Nanobody design against a bacterial DUF480 domain-containing protein

The target, a DUF480 domain-containing protein: KFAHRFCNTEFGNLQLTEQQRAIICLMLLRGPQTPGELRTRSNRLAEFNNVTEVESALNALISAEHVIKHPREPGKRESRYSHLFADPQSAI

The starting nanobody, numbered sequentially along its chain: QVQLVESGGGLVQAGGSLRLSCAASGRGFSLILMGWFRQAPGKERDIVAAIWWDGAPPYYADSVKGRFTISRDNAKNTVYLQMNSLKPEDTAVYYCNALWNDYDTGRHTYSWGQGTQVTVSS

A model of the two together, with the target as the first chain:
């Protein structure tokens, strides 16, 4: 099975940037969000000079398997992203 | 499974202080992040302050910076929010939130507390 999913006790020692940490905090608060929404909502948690910096931080979190990008809906400008953290009430 | 228990809320006059506590209890976990969020009547829940267990600098909302201080006690798996110079605008239900490593499942899991009411009278 997936016993290796419990890697070691150092999960809390991830090398996250201030921008990545801000995104995590915001995503714990709300459901799927666009990079534009994240930038607007992050204004005092971290500085993002533009939406591209938000997308870069999101891509790093996707590579770390903390965030997933949803397919962009037809006619929408941006994709929505959500966190992959487990909700104990939905544990399976 | 981690349970979060908030305490320290109550009624206080403007200019006063309160200290909130949130203790994480359970087995087979380690904390990654704990924070305080608040929801005023008719408004969305919003971040107040957050602290990382690895020693990264805490985050503060602009509206509380300089007045509120978040701190942690690693031995007790507890986070504190010292709220000074309270204003009526700080009236809200304050929620504790934690992101933690679940060693039984191997996943990163999050939990919310039940909330504690803070009321600041003018």
């Amino acid at each position: 099975k997936f016993a290796h999913r419990f890697c070691n006790t150092e999960f809390g020692n991830l090398q996250l940037t201030e921008q990545q940490r801000a995104i995590i905090c915001l995503m714990l608060l709300r459901g799927p969000q666009t990079p534009g929404e994240l930038r607007t909502r992050s204004n005092r948690l971290a500085e993002f000079n533009n939406v591209t910096e938000v997308e870069s931080a999101l891509n790093a979190l996707i590579s770390a398997e903390h965030v997933i990008k949803h397919p962009r809906e037809p006619g929408k400008r941006e994709s929505r992203y959500s966190h992959l953290f487990a909700d104990p009430q939905s544990a399976i | 499974q981690v349970q979060l228990v908030e305490s320290g809320g109550g009624l206080v006059q403007a200019g006063g202080s309160l200290r909130l506590s949130c203790a994480a209890s359970g087995r087979g976990f380690s904390l990654i992040l704990m924070g305080w969020f608040r929801q005023a009547p008719g408004k969305e829940r919003d971040i107040v302050a957050a602290i990382w267990w690895d020693g990264a600098p805490p985050y503060y909302a602009d509206s509380v910076k300089g007045r509120f201080t978040i701190s942690r006690d690693n031995a007790k798996n507890t986070v504190y929010l010292q709220m000074n110079s309270l204003k009526p605008e700080d009236t809200a239900v304050y929620y504790c939130n934690a992101l933690w490593n679940d060693y039984d499942t191997g996943r990163h899991t999050y939990s919310w507390g039940q909330g504690t009411q803070v009321t600041v009278s003018s």

All structures and binding outcomes here are computed predictions, not measurements.

1. What happens on changing the binder's histidine 108 to tryptophan in CDR3? Result: The edit is computed to be strongly favorable, and this design becomes the parent. Trp108 keeps histidine's contact with target Phe85 and backbone hydrogen bond to Ala86, while trading Phe11 for Leu14 and His66. The larger ring probably fills this mostly nonpolar site better. Binder Asp54 also gains hydrogen bonds to the target backbone.

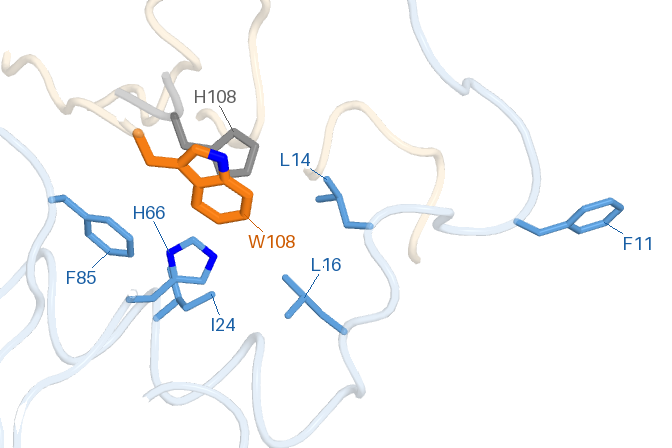
Histidine 108 to tryptophan near target Phe11, Leu14, His66 and Phe85, with the old side chain gray, the new one orange and target residues blue. Only one of the repeated predictions is pictured each time, with dashes for its possible hydrogen bonds; the discussion ignores those that don't recur across predictions.

2. How does the binder fare with tryptophan 52 to phenylalanine in CDR2 and tyrosine 110 to isoleucine in CDR3? Result: The pair is computed to be favorable and is carried forward. Phe52 keeps target Leu16, Arg21 and Ile24, exchanging Leu14 for Cys25. Ile110 touches fewer residues than tyrosine but retains target Leu28, Phe85 and Asp87 and the backbone bond to Ala86. The pose shifts, and binder Asp54 loses its new hydrogen bonds. Smaller side chains may seat better, though neither edit can be credited alone.

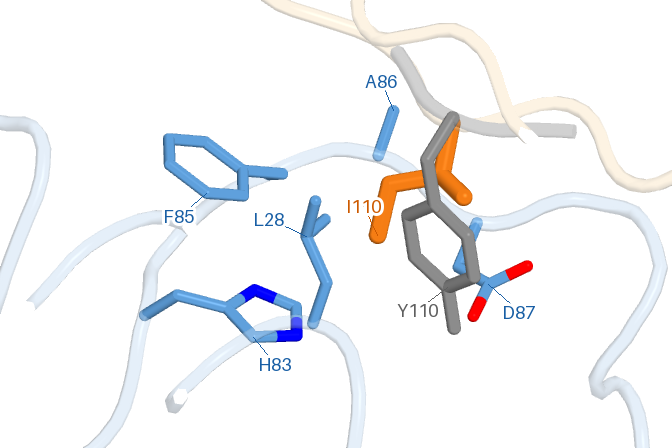
Tyrosine 110 to isoleucine beside target Leu28, His83, Phe85, Ala86 and Asp87.

3. What about asparagine 97 to aspartate with leucine 99 to phenylalanine, both in CDR3? Result: This design is computed to be strongly unfavorable, and the parent stays. Binder Asn97 grazed target Leu28, and Leu99 rested on Phe85. The edited binder cannot be placed reliably, so whether charge or bulk is responsible remains open.

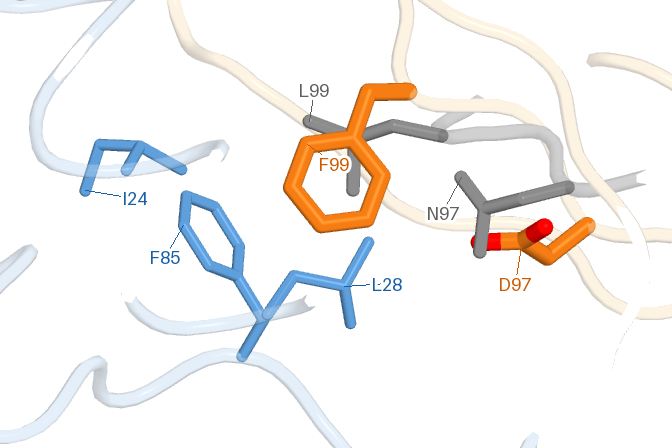
Asparagine 97 to aspartate and leucine 99 to phenylalanine near target Ile24, Leu28 and Phe85.

4. What follows from threonine 109 to tyrosine in CDR3? Result: The edit is computed to be highly unfavorable and is dropped. Tyrosine touches target Ala86 and Pro88, as threonine did, but binder Arg107 loses its hydrogen bond to the target's Leu84 backbone, and Ile110 leaves Asp87. The bulky ring may disturb how the loop lies.

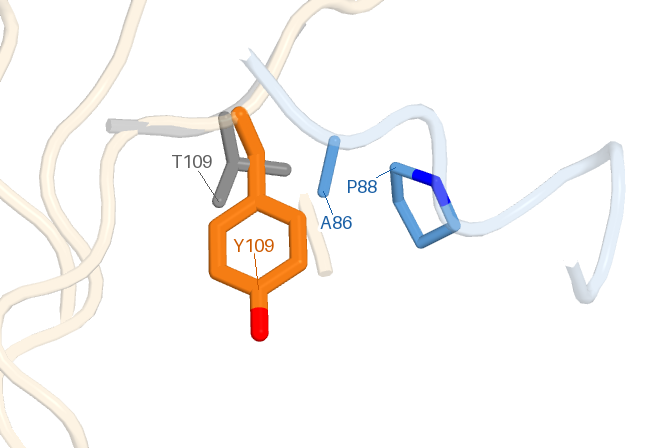
Threonine 109 to tyrosine beside target Ala86 and Pro88.

5. What does leucine 99 to aspartate do in CDR3? Result: It is computed to be strongly unfavorable and is discarded. Leucine lay against target Phe85, whereas aspartate yields no dependable pose. Burying a charge against an aromatic ring is probably costly.

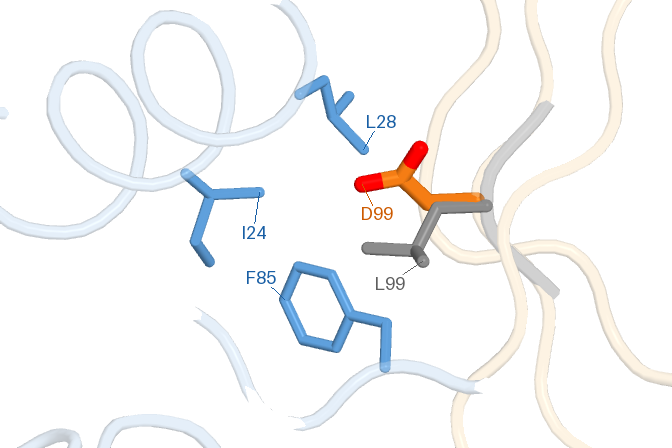
Leucine 99 to aspartate, laid onto the parent's pose, near target Ile24, Leu28 and Phe85.

6. What comes of leucine 33 to valine in CDR1 with aspartate 54 to tyrosine in CDR2? Result: Together they are computed to be unfavorable, so the parent stands. The shorter valine only brushes target Leu28, which leucine pressed against. Tyrosine gives up the salt bridge to target Arg21 and finds no lasting partner. Either loss could matter, as could binder Trp108 leaving target Leu14.

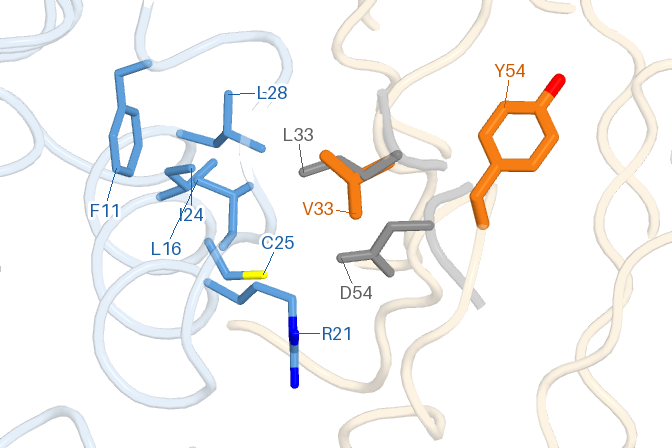
Leucine 33 to valine and aspartate 54 to tyrosine near target Arg21, Ile24 and Leu28.

7. How does tyrosine 59 to methionine in CDR2 play out? Result: Computed to be favorable, this design becomes the parent. Methionine keeps target Arg21, Ala22 and Leu45 but loses tyrosine's packing and hydrogen bond with Glu18, while binder Phe52 leaves Ile24. A flexible nonpolar chain may fit this surface better, although the contacts alone do not explain the gain.

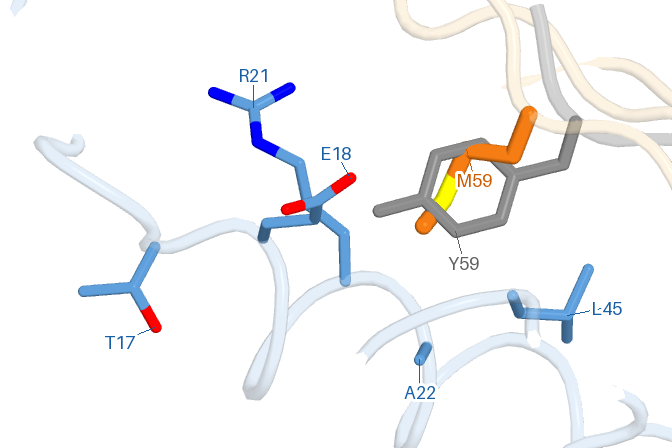
Tyrosine 59 to methionine beside target Glu18, Arg21, Ala22 and Leu45.

8. What if tryptophan 53 to tyrosine in CDR2 accompanies leucine 99 to phenylalanine in CDR3? Result: The combination is computed to be strongly unfavorable and is set aside. Position 53 loses its hold on target Phe11, position 99 moves from Phe85 to Leu28 and Ala86, and the pose shifts. Both designs containing Phe99 fare badly, which suggests crowding, but each carries a second edit.

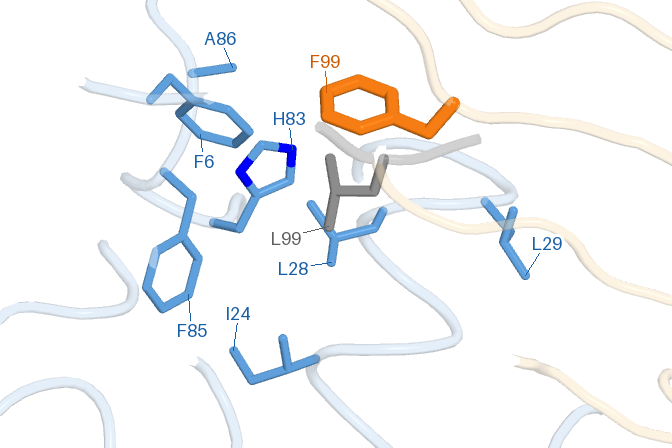
Leucine 99 to phenylalanine near target Leu28, Phe85 and Ala86.

9. What is the effect of phenylalanine 52 to glycine in CDR2? Result: This edit is computed to be unfavorable and is not kept. The ring covered target Leu16, Arg21 and Cys25, while glycine makes no consistent contact and probably leaves a gap. Binder Arg45 also loses its backbone hydrogen bond to target Arg30.

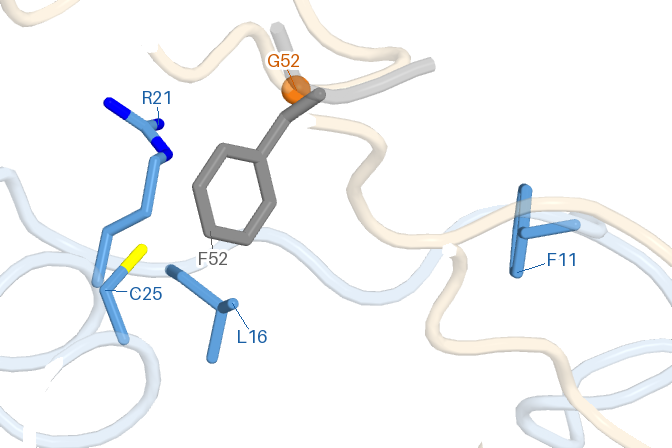
Phenylalanine 52 to glycine near target Leu16, Arg21 and Cys25.

10. Where does isoleucine 32 to phenylalanine in CDR1 lead? Result: The design is computed to be unfavorable, and the parent remains. Phe32 keeps target Phe11 and adds Leu16, but binder Phe52 loses Cys25, Trp108 swaps Leu14 for Phe11, and Arg107 loses its bond to Leu84. The extra bulk appears to displace more useful contacts.

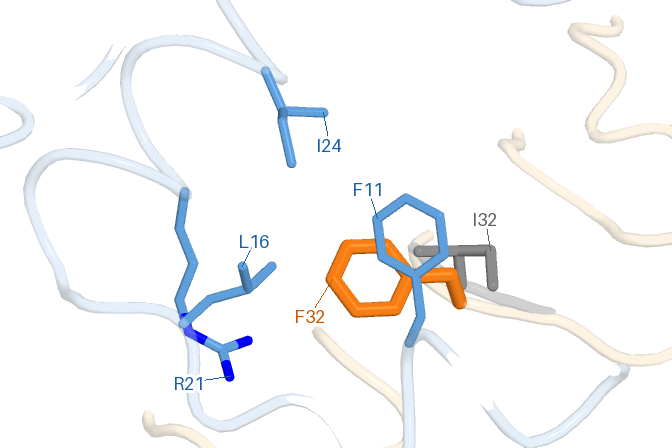
Isoleucine 32 to phenylalanine beside target Phe11 and Leu16.

11. How do tryptophan 108 to leucine and isoleucine 110 to tyrosine combine in CDR3? Result: The pair is computed to be unfavorable and goes no further. Leu108 keeps target His66 and Phe85 but touches Phe11 instead of Leu14, much as histidine did. Tyr110 regains target His83 and Ala86, while binder Trp112 loses its backbone bond to Gln89. Given design 1, losing the tryptophan is a plausible cause, though it is not isolated here.

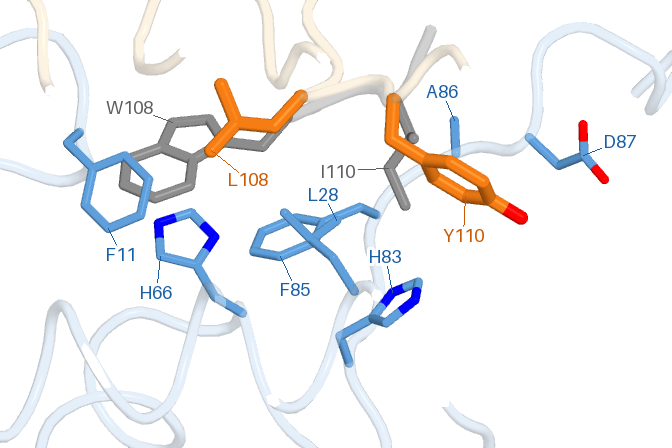
Tryptophan 108 to leucine and isoleucine 110 to tyrosine near target Phe11, His66, His83, Phe85 and Ala86.

12. What happens with glycine 106 to alanine in CDR3? Result: The edit is computed to be neutral, so glycine stays. Neither residue touches the target consistently, which probably leaves the added methyl group little to do.

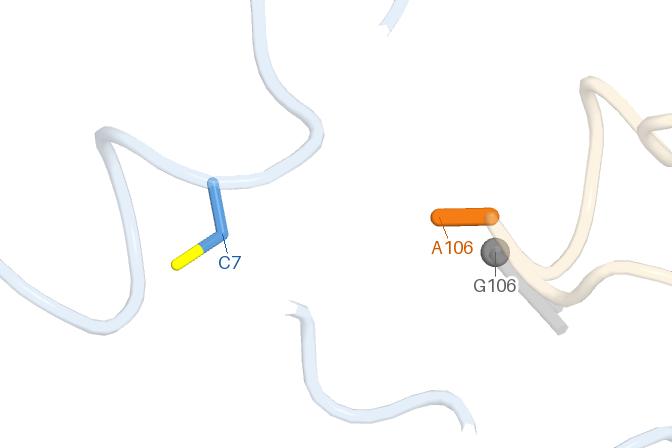
Glycine 106 to alanine, shown with target Cys7.

13. What about leucine 31 to tryptophan in CDR1 with phenylalanine 52 to isoleucine in CDR2? Result: These edits are computed to be unfavorable together, and neither is retained. Position 31 trades a glancing touch on target Phe11 for a backbone hydrogen bond to Asn8. Ile52 keeps Arg21 but loses Leu16 and Cys25. As with glycine, the missing ring may be the cost, although Trp31 could contribute.

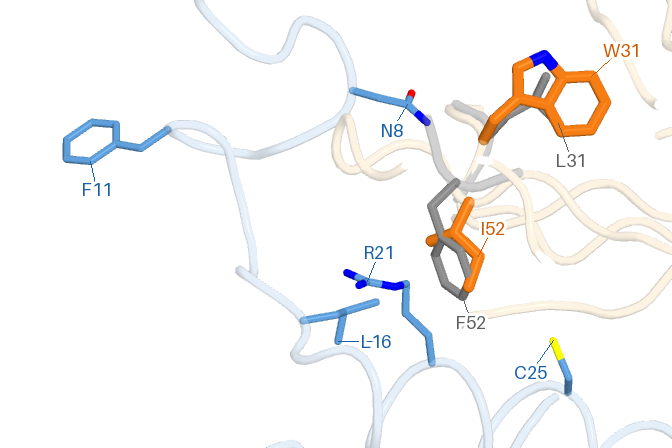
Leucine 31 to tryptophan and phenylalanine 52 to isoleucine near target Asn8, Phe11, Leu16, Arg21 and Cys25.

14. How does glycine 106 to asparagine fare in CDR3? Result: It is computed to make little difference, and the parent is unchanged. Like glycine and alanine, asparagine finds no regular partner, suggesting that this position lies outside the interface.

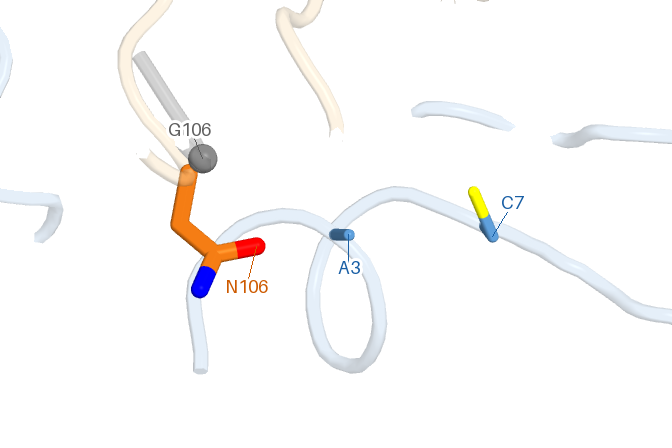
Glycine 106 to asparagine, shown with target Ala3 and Cys7.

15. What does isoleucine 32 to valine do in CDR1? Result: The design is computed to be about level with the parent, which stays. The shorter valine loses target Phe11, so that contact seems dispensable here. This position apparently tolerates trimming better than enlargement.

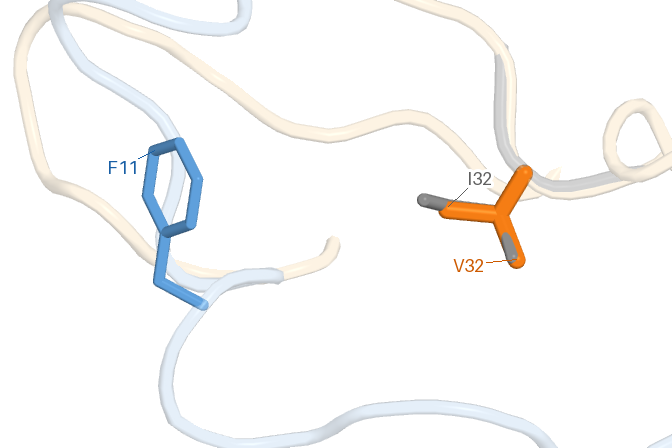
Isoleucine 32 to valine near target Phe11.

16. What follows from asparagine 97 to serine in CDR3? Result: The edit is computed to be neutral and is not adopted. Both small polar residues only skim target Leu28. Binder Ile110 gains target His83 while Leu33 loses Leu28, changes that may offset each other.

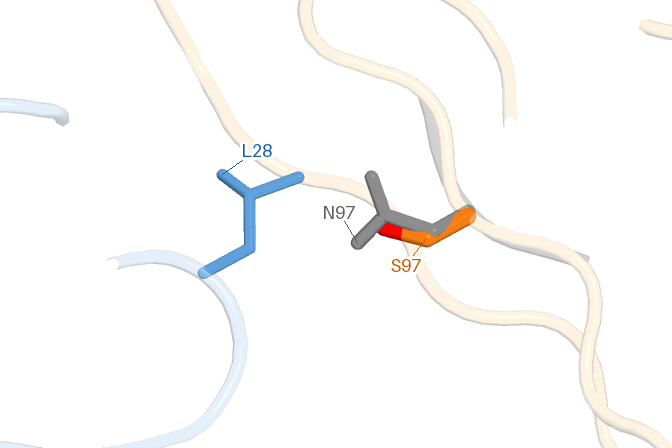
Asparagine 97 to serine near target Leu28.

The best overall is design 7, computed to be strongly favorable relative to the start. It carries histidine 108 to tryptophan, tryptophan 52 to phenylalanine, tyrosine 110 to isoleucine and tyrosine 59 to methionine.

Final sequence: QVQLVESGGGLVQAGGSLRLSCAASGRGFSLILMGWFRQAPGKERDIVAAIFWDGAPPMYADSVKGRFTISRDNAKNTVYLQMNSLKPEDTAVYYCNALWNDYDTGRWTISWGQGTQVTVSS

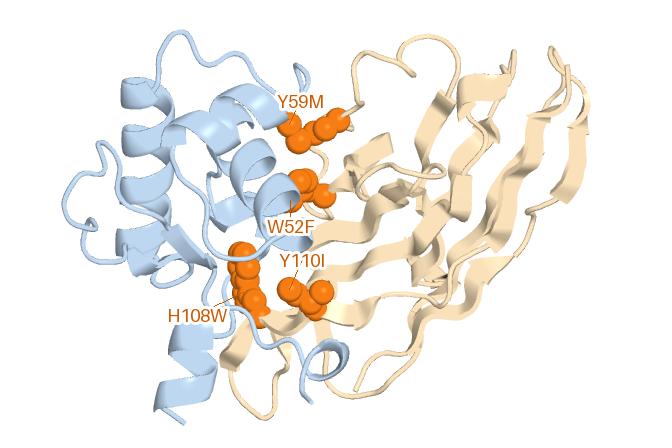
The final complex, with the target pale blue, the binder pale orange and side chains that differ from the start as orange spheres.

What does this target want from a binder? The predictions favor well-fitted nonpolar side chains. In CDR3, that means tryptophan at 108 against target Leu14, His66 and Phe85, with Leu99 and Ile110 also on Phe85. Compact Thr109 sits between the two residues whose backbones bond to target Ala86. In CDR2, they favor phenylalanine at 52 over target Leu16, Arg21 and Cys25, and methionine at 59 against Ala22 and Leu45.

The favored design also keeps salt bridges from binder Asp54, Glu44 and Asp62 to target Arg21, Arg30 and Arg44, respectively, and framework packing on target Cys25, Leu29 and Leu45. None of these is tested alone.

The predictions disfavor aspartate at binder position 99, aromatic bulk at 32, 109 and possibly 99, and removal of the ring at 52. Position 106 tolerates small substitutions, as do Val32 and Ser97, without gain. Extra contacts help little if they unsettle their neighbors.